The binder covers a mixed surface on the endoribonuclease YbeY from Planctomycetota: an exposed strand edge, a hydrophobic patch where a helix meets the sheet, and a rim of charged side chains. All the structures and outcomes here are computed predictions, and none comes from an assay.

Target sequence: MAPVVDVRLDAPVKRLEAERAWVQEHLAACLVHVAGRVARVTVEIIDDHRMSALHERFSNVPGTTDVLTFPASGPGEPVEVDIAVCVDEAARQSRARAHELRHELLLYALHGVLHCTGFDDRTPDDHARMHAEEDRILQAIGLGAVYAREERS

Starting binder, 70 residues: MLSELDRRILRRLLERIKKDKGIDAEELLKFLEENKKSEKQIEIPLRDNGGVIYAKKTAKQFLELIEEAE

Predicted complex (target, then binder):
Amino acid sequence: MAPVVDVRLDAPVKRLEAERAWVQEHLAACLVHVAGRVARVTVEIIDDHRMSALHERFSNVPGTTDVLTFPASGPGEPVEVDIAVCVDEAARQSRARAHELRHELLLYALHGVLHCTGFDDRTPDDHARMHAEEDRILQAIGLGAVYAREERS
Amino acid sequence: MLSELDRRILRRLLERIKKDKGIDAEELLKFLEENKKSEKQIEIPLRDNGGVIYAKKTAKQFLELIEEAE
Repeated sequence: MAPVVDVRLDAPVKRLEAERAWVQEHLAACLVHVAGRVARVTVEIIDDHRMSALHERFSNVPGTTDVLTFPASGPGEPVEVDIAVCVDEAARQSRARAHELRHELLLYALHGVLHCTGFDDRTPDDHARMHAEEDRILQAIGLGAVYAREERS
Repeated sequence: MLSELDRRILRRLLERIKKDKGIDAEELLKFLEENKKSEKQIEIPLRDNGGVIYAKKTAKQFLELIEEAE
């Protein structure tokens, strides 16, 4: 059964409909290649202000971040997850890396999904494994050349 | 008043608590009411860029969020 993928825009970023639609399509394509079962992924594209508010309200950590992931599923269950991705952080990174905004947003969303499938990013080795899996999936959906120009740790 | 996004996230956190405790919605509300004066925090794992972080809230705080979502 194919996963439900829903990418949404928060009110302050409604102008980004083209990015929303592109990310939804390509995230769905990524999920074909994710190990394990995924039932539902909901992504909200938000700005720095909203991310800081969510970060503080639900995790008591101040400040913005690039991605905040709210797993709804438990171990061994098909993945159900809500992911908030910060467009302002994506814009900062896309400028630094000569990416388009949508490419960074997709990466943040995929990163959030991989957290729910047993990947971690706490140590340098964990970061490397997650990065390799992201690259494998992005290559599988035809985006390898886009992300290959990026030096990632 | 909570935004639509905030209401959805709250619902997901409450669903996680129900799963973790093996209880239904009616039992969850009873649990929260019975514990609303406790300082003990309910911890639900989330993911930040840097790894696992926790939503840490008392039963009273969850009840307040539920009321605000109304």

In the starting model, the binder's first helix lies across target L54, F58 and F70, while its first strand pairs with the target backbone at T69. Each step makes substitutions in the template, meaning the best design so far, and is compared with it.

L10N with E68N in the binder is expected to lower affinity sharply. L10, in the first helix, only grazes target F58, and E68, in the third, grazes target R57. The variant has no reliable docked model. Such marginal contacts explain little, though asparagine is a poor helix former and could unsettle the fold.

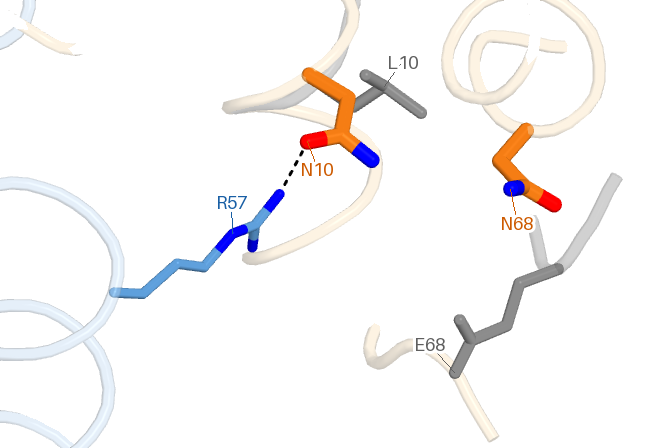
L10N and E68N near target R57, with old side chains gray, new ones orange and target residues blue. These views use one predicted model apiece and draw its polar contacts as dashes; a bond that most other predictions lack is treated as absent in the text.

Should the binder carry L13V and N49H, its predicted affinity holds about steady. The shorter helix residue V13 loses contact with target F58 and just reaches F70, while the loop residue H49 adds a hydrogen bond to target D66. Losses and gains may cancel, and the template stays.

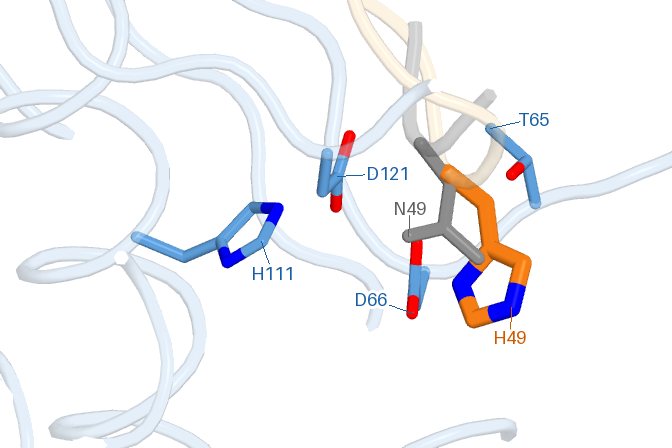
N49H with target T65, D66, H111 and D121.

Introduced into the binder, D48L gives a lower modelled affinity. D48, on the first strand, hydrogen-bonds to target H55. Leucine's side chain cannot do that, and the variant is not placed with confidence, which suggests that this spot prefers a polar group.

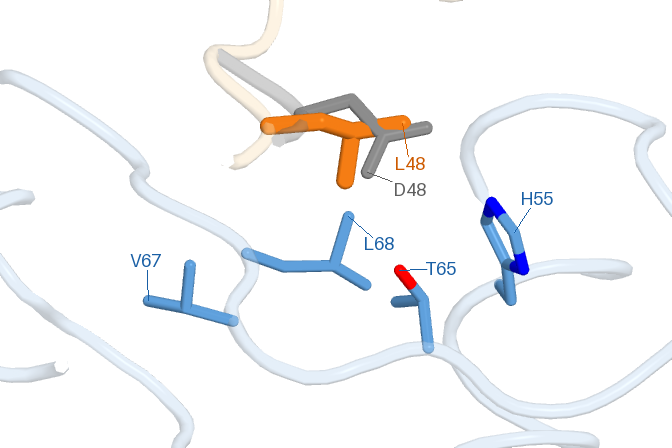
D48L with target H55, T65, V67 and L68.

Per the model, A55V probably makes little difference to affinity. On the second strand, alanine brushes target F58 and S59, whereas valine rests against F58. A slightly larger hydrophobic group seems to fit without adding much, so it is not kept.

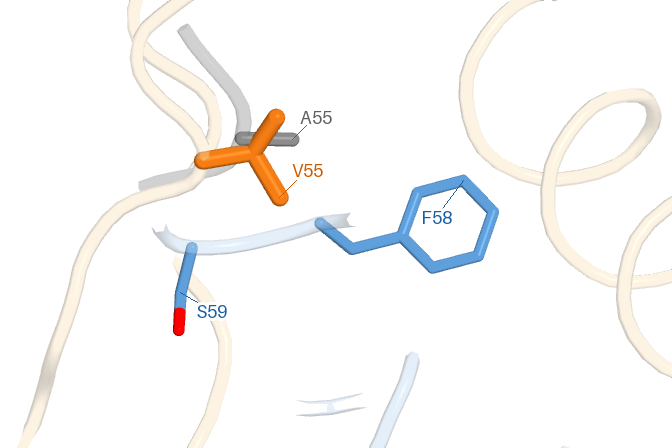
A55V beside target F58 and S59.

R8E in the binder's first helix is predicted to disfavor binding. Binder R8 lies against the target's own R8, a like charge, but also forms a salt bridge with target E44. The variant yields no trustworthy pose. Reversing the charge probably swaps attraction to E44 for repulsion.

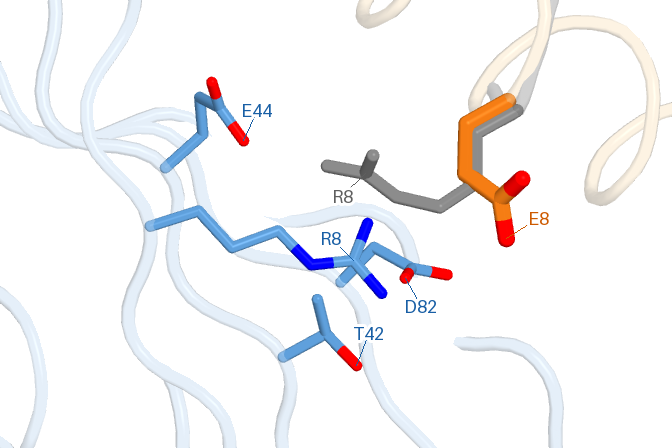
Binder R8E with target R8, T42, E44 and D82.

In the calculations, L5V is predicted to strengthen binding greatly. Near the start of the first helix, leucine contacts target E44, R50 and L54. Valine keeps E44 and L54 and trades R50 for D10, while binder R16 gains a hydrogen bond to the backbone of target P71. The compact side chain may let the whole helix seat better. This variant becomes the template.

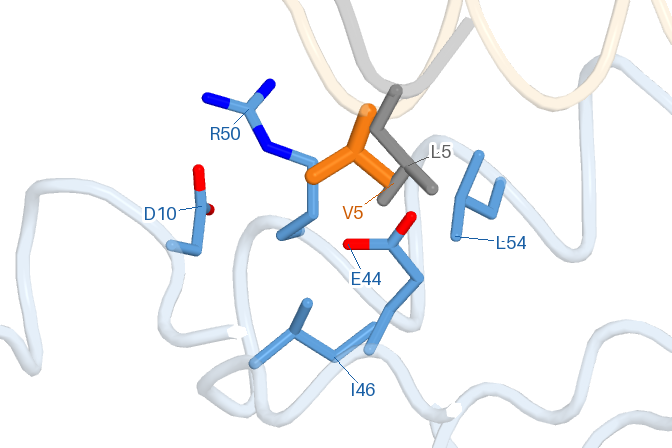
L5V among target D10, E44, I46, R50 and L54.

Combining V5T, I9M and R12I in the first helix is expected to lower affinity steeply. T5 hydrogen-bonds to target E44, and M9 reaches D82 while keeping F58 and F70. I12 touches target F70, A72 and D82 but gives up arginine's salt bridge to D82. The new contacts evidently do not compensate, and no single substitution can be blamed.

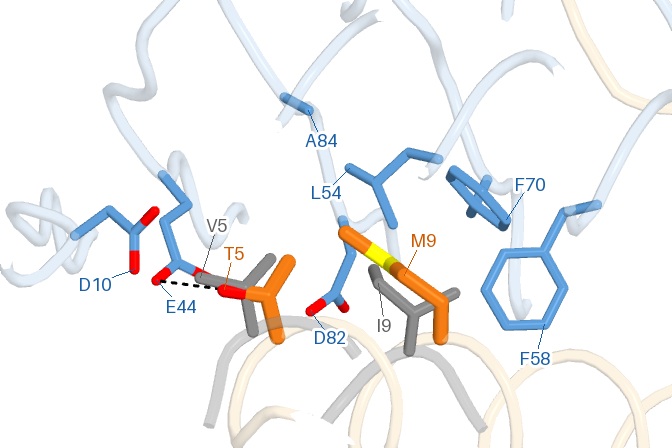
V5T and I9M with target D10, E44, L54, F58, F70, D82 and A84.

Should the binder carry V5A, its predicted affinity falls a long way. Valine fits among target D10, E44 and L54, whereas the alanine variant has no dependable pose. A lone methyl group probably leaves that space underfilled.

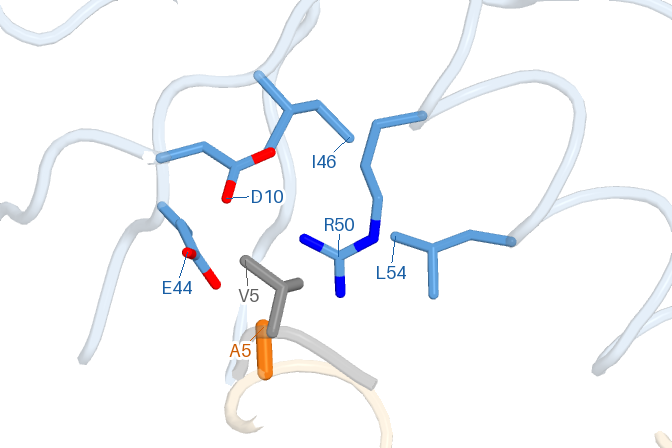
V5A with target D10, E44, I46, R50 and L54.

Introduced together, L46F, R47D and G51T give a badly compromised affinity in the model. On the first strand, F46 extends from target F70 to F58, S59 and L68. D47 keeps the backbone pairing with T69 but loses arginine's hydrogen bond to H115 and salt bridge to D120. On the second strand, T51 loses glycine's faint contact with target R122. An acid near D120 is a plausible culprit, though it is not tested alone.

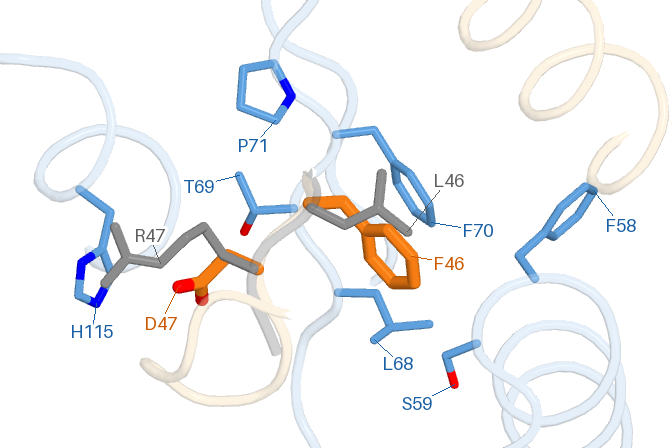
R47D and L46F with target F58, S59, L68, T69, F70, P71 and H115.

Per the model, S3D with Y54K probably lowers affinity. In the N-terminal loop, D3 gains a salt bridge to target R50. On the second strand, K54 loses tyrosine's light touch on target F58 and S59. Binder D48 also ends up near the like charge of target D66, so the new bridge may simply be outweighed.

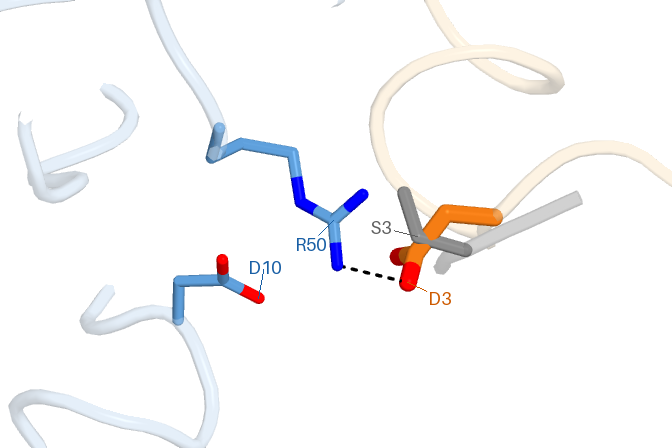
S3D near target D10 and R50.

V5F within the binding helix is predicted to disfavor binding strongly. The ring keeps target E44 and L54, loses D10 and reaches R50 and A84. Farther off, binder R47 loses its packing against target T69 and its hydrogen bond to H115. With leucine and alanine also trailing valine, the site appears to select closely for size.

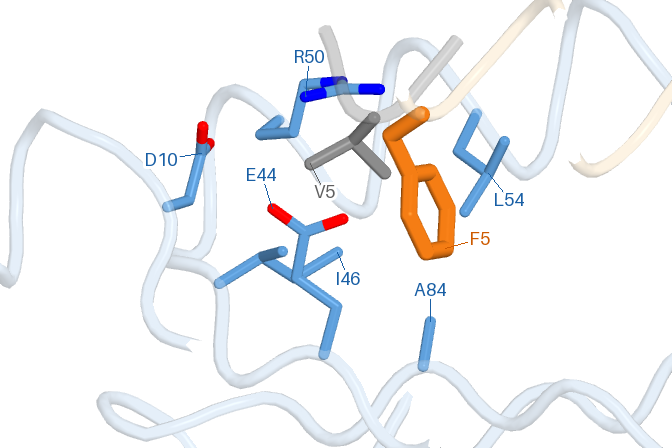
V5F among target D10, E44, I46, R50, L54 and A84.

The calculations predict that R8H with R47Y strengthens binding. In the helix, H8 gives up the salt bridge to target E44, but escapes the like charge of target R8 and hydrogen-bonds to D82. On the strand, Y47 loses the bonds to D120 and H115, yet keeps the T69 pairing and lays its ring against T69, P71 and H115. Either substitution could be responsible, and both enter the template.

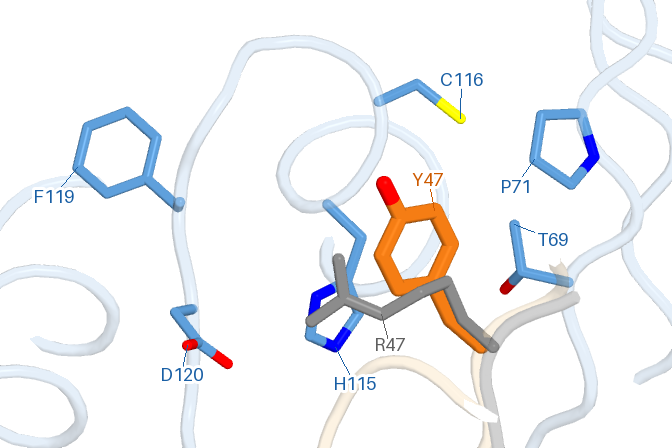
R47Y with target T69, P71, H115, C116, F119 and D120.

S3T in the binder is expected to lower affinity. In this template, the loop serine both touches target R50 and hydrogen-bonds to it. Threonine keeps only the touch, and binder V5 loses contact with target I46. The extra methyl may shift the start of the helix, and the substitution is set aside.

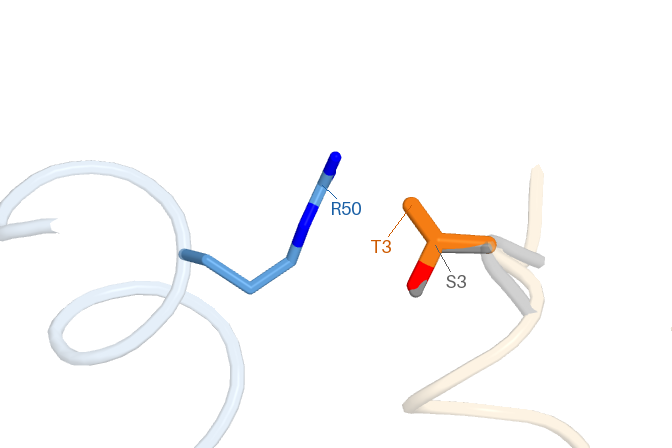
S3T beside target R50.

Should the binder carry A55D, its computed affinity drops sharply. Alanine sits at the edge of target F58, and the aspartate variant cannot be docked convincingly. Since valine is tolerated here, the likely problem is a charge pressed against an aromatic ring.

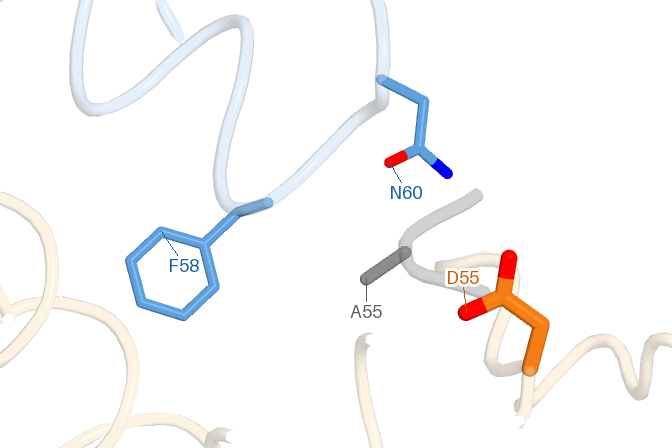
A55D, laid onto the earlier design's pose, with target F58 and N60.

Introduced together, S3T, R12A and I17L give an improved predicted affinity. T3 again loses the hydrogen bond to target R50. In the first helix, A12 still touches target D82, shedding both arginine's salt bridge to it and the like charge near R40. Position 17 has no steady target contact before or after. Binder H8 switches its hydrogen bonding from D82 to target R8 and E44, and binder L13 settles against F70.

Because S3T alone does worse, the gain probably comes from the other substitutions or from the combination. All three pass into the template.

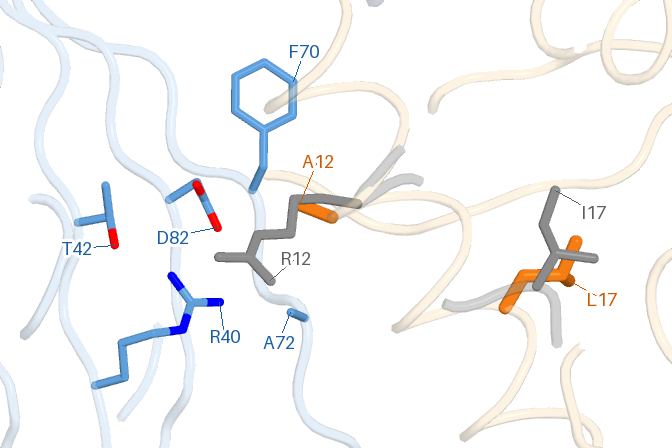
R12A and I17L with target R40, T42, F70, A72 and D82.

Per the model, L2F with D48F probably lowers affinity a great deal. L2, in the N-terminal loop, only skims target R57. D48 now has a salt bridge to target R122 and a backbone hydrogen bond to H115. No credible pose emerges for the variant. Losing the aspartate fits the D48L result, although L2F may contribute.

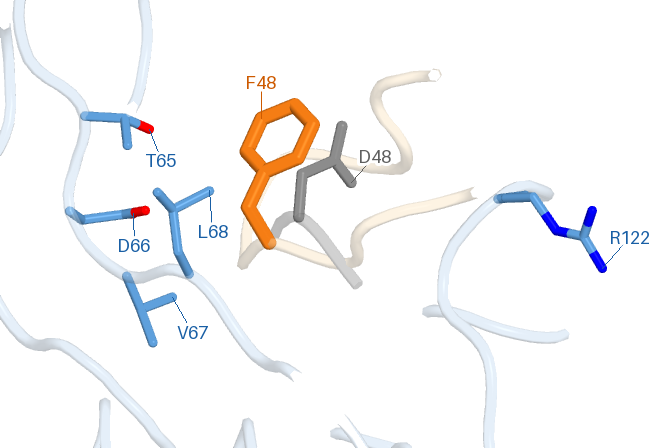
D48F with target T65, D66, V67, L68 and R122.

E15K with L46M is predicted to have a roughly neutral influence on binding. In the first helix, K15 keeps the contact with target A72 and adds a salt bridge to E80. On the first strand, M46 keeps target F70 and reaches S59 and L68. The added contacts bring no clear benefit, so the template is unchanged.

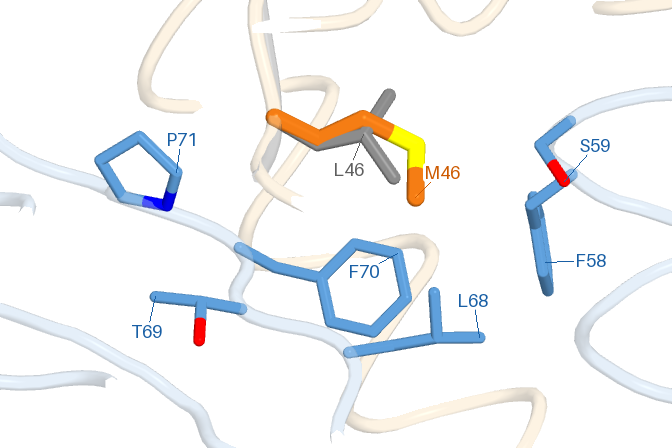
L46M with target F58, S59, L68, T69, F70 and P71.

The best design overall carries S3T, L5V, R8H, R12A, I17L and R47Y. It has a confidently modelled interface and is predicted to bind far better than the start.

Final binder: MLTEVDRHILRALLERLKKDKGIDAEELLKFLEENKKSEKQIEIPLYDNGGVIYAKKTAKQFLELIEEAE

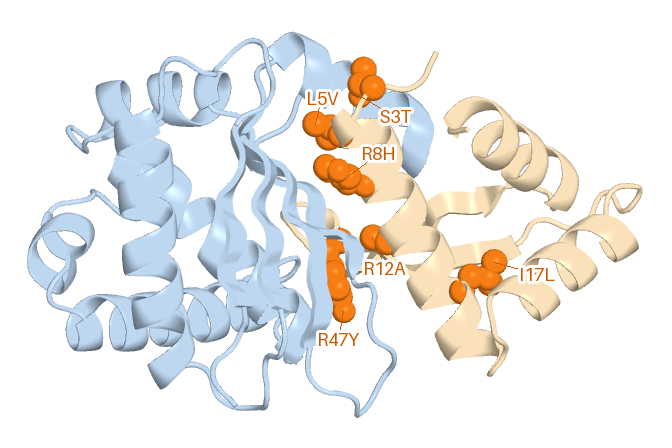
The whole final complex, with the target pale blue, the binder pale orange and side chains that differ from the start as orange spheres.

Against this target, the predictions favor a closely fitted helix next to a paired strand. The clearest preference is valine at binder position 5, among target D10, E44, I46 and L54, where both larger and smaller residues do much worse. Hydrophobic I9 and L13 cover target F58 and F70, with L46 also on F70, while binder D6 and K19 form salt bridges to target R57 and E77. Facing the mixed charges of target R8, R40, E44 and D82, the best design has histidine at position 8 and alanine at 12, though neither is tested alone.

Along the strand, the models favor backbone pairing between position 47 and target T69, with a tyrosine, also untested alone, lying over P71, H115 and C116. Aspartate at 48 faces target R122, and binder residues 49 to 52 make backbone hydrogen bonds among target H111, H115, D121 and R122. The predictions argue against acids at binder positions 8 and 55, and against hydrophobic replacements at 48. They also caution against chasing contacts for their own sake, since an added salt bridge or a bigger ring often comes with no predicted gain.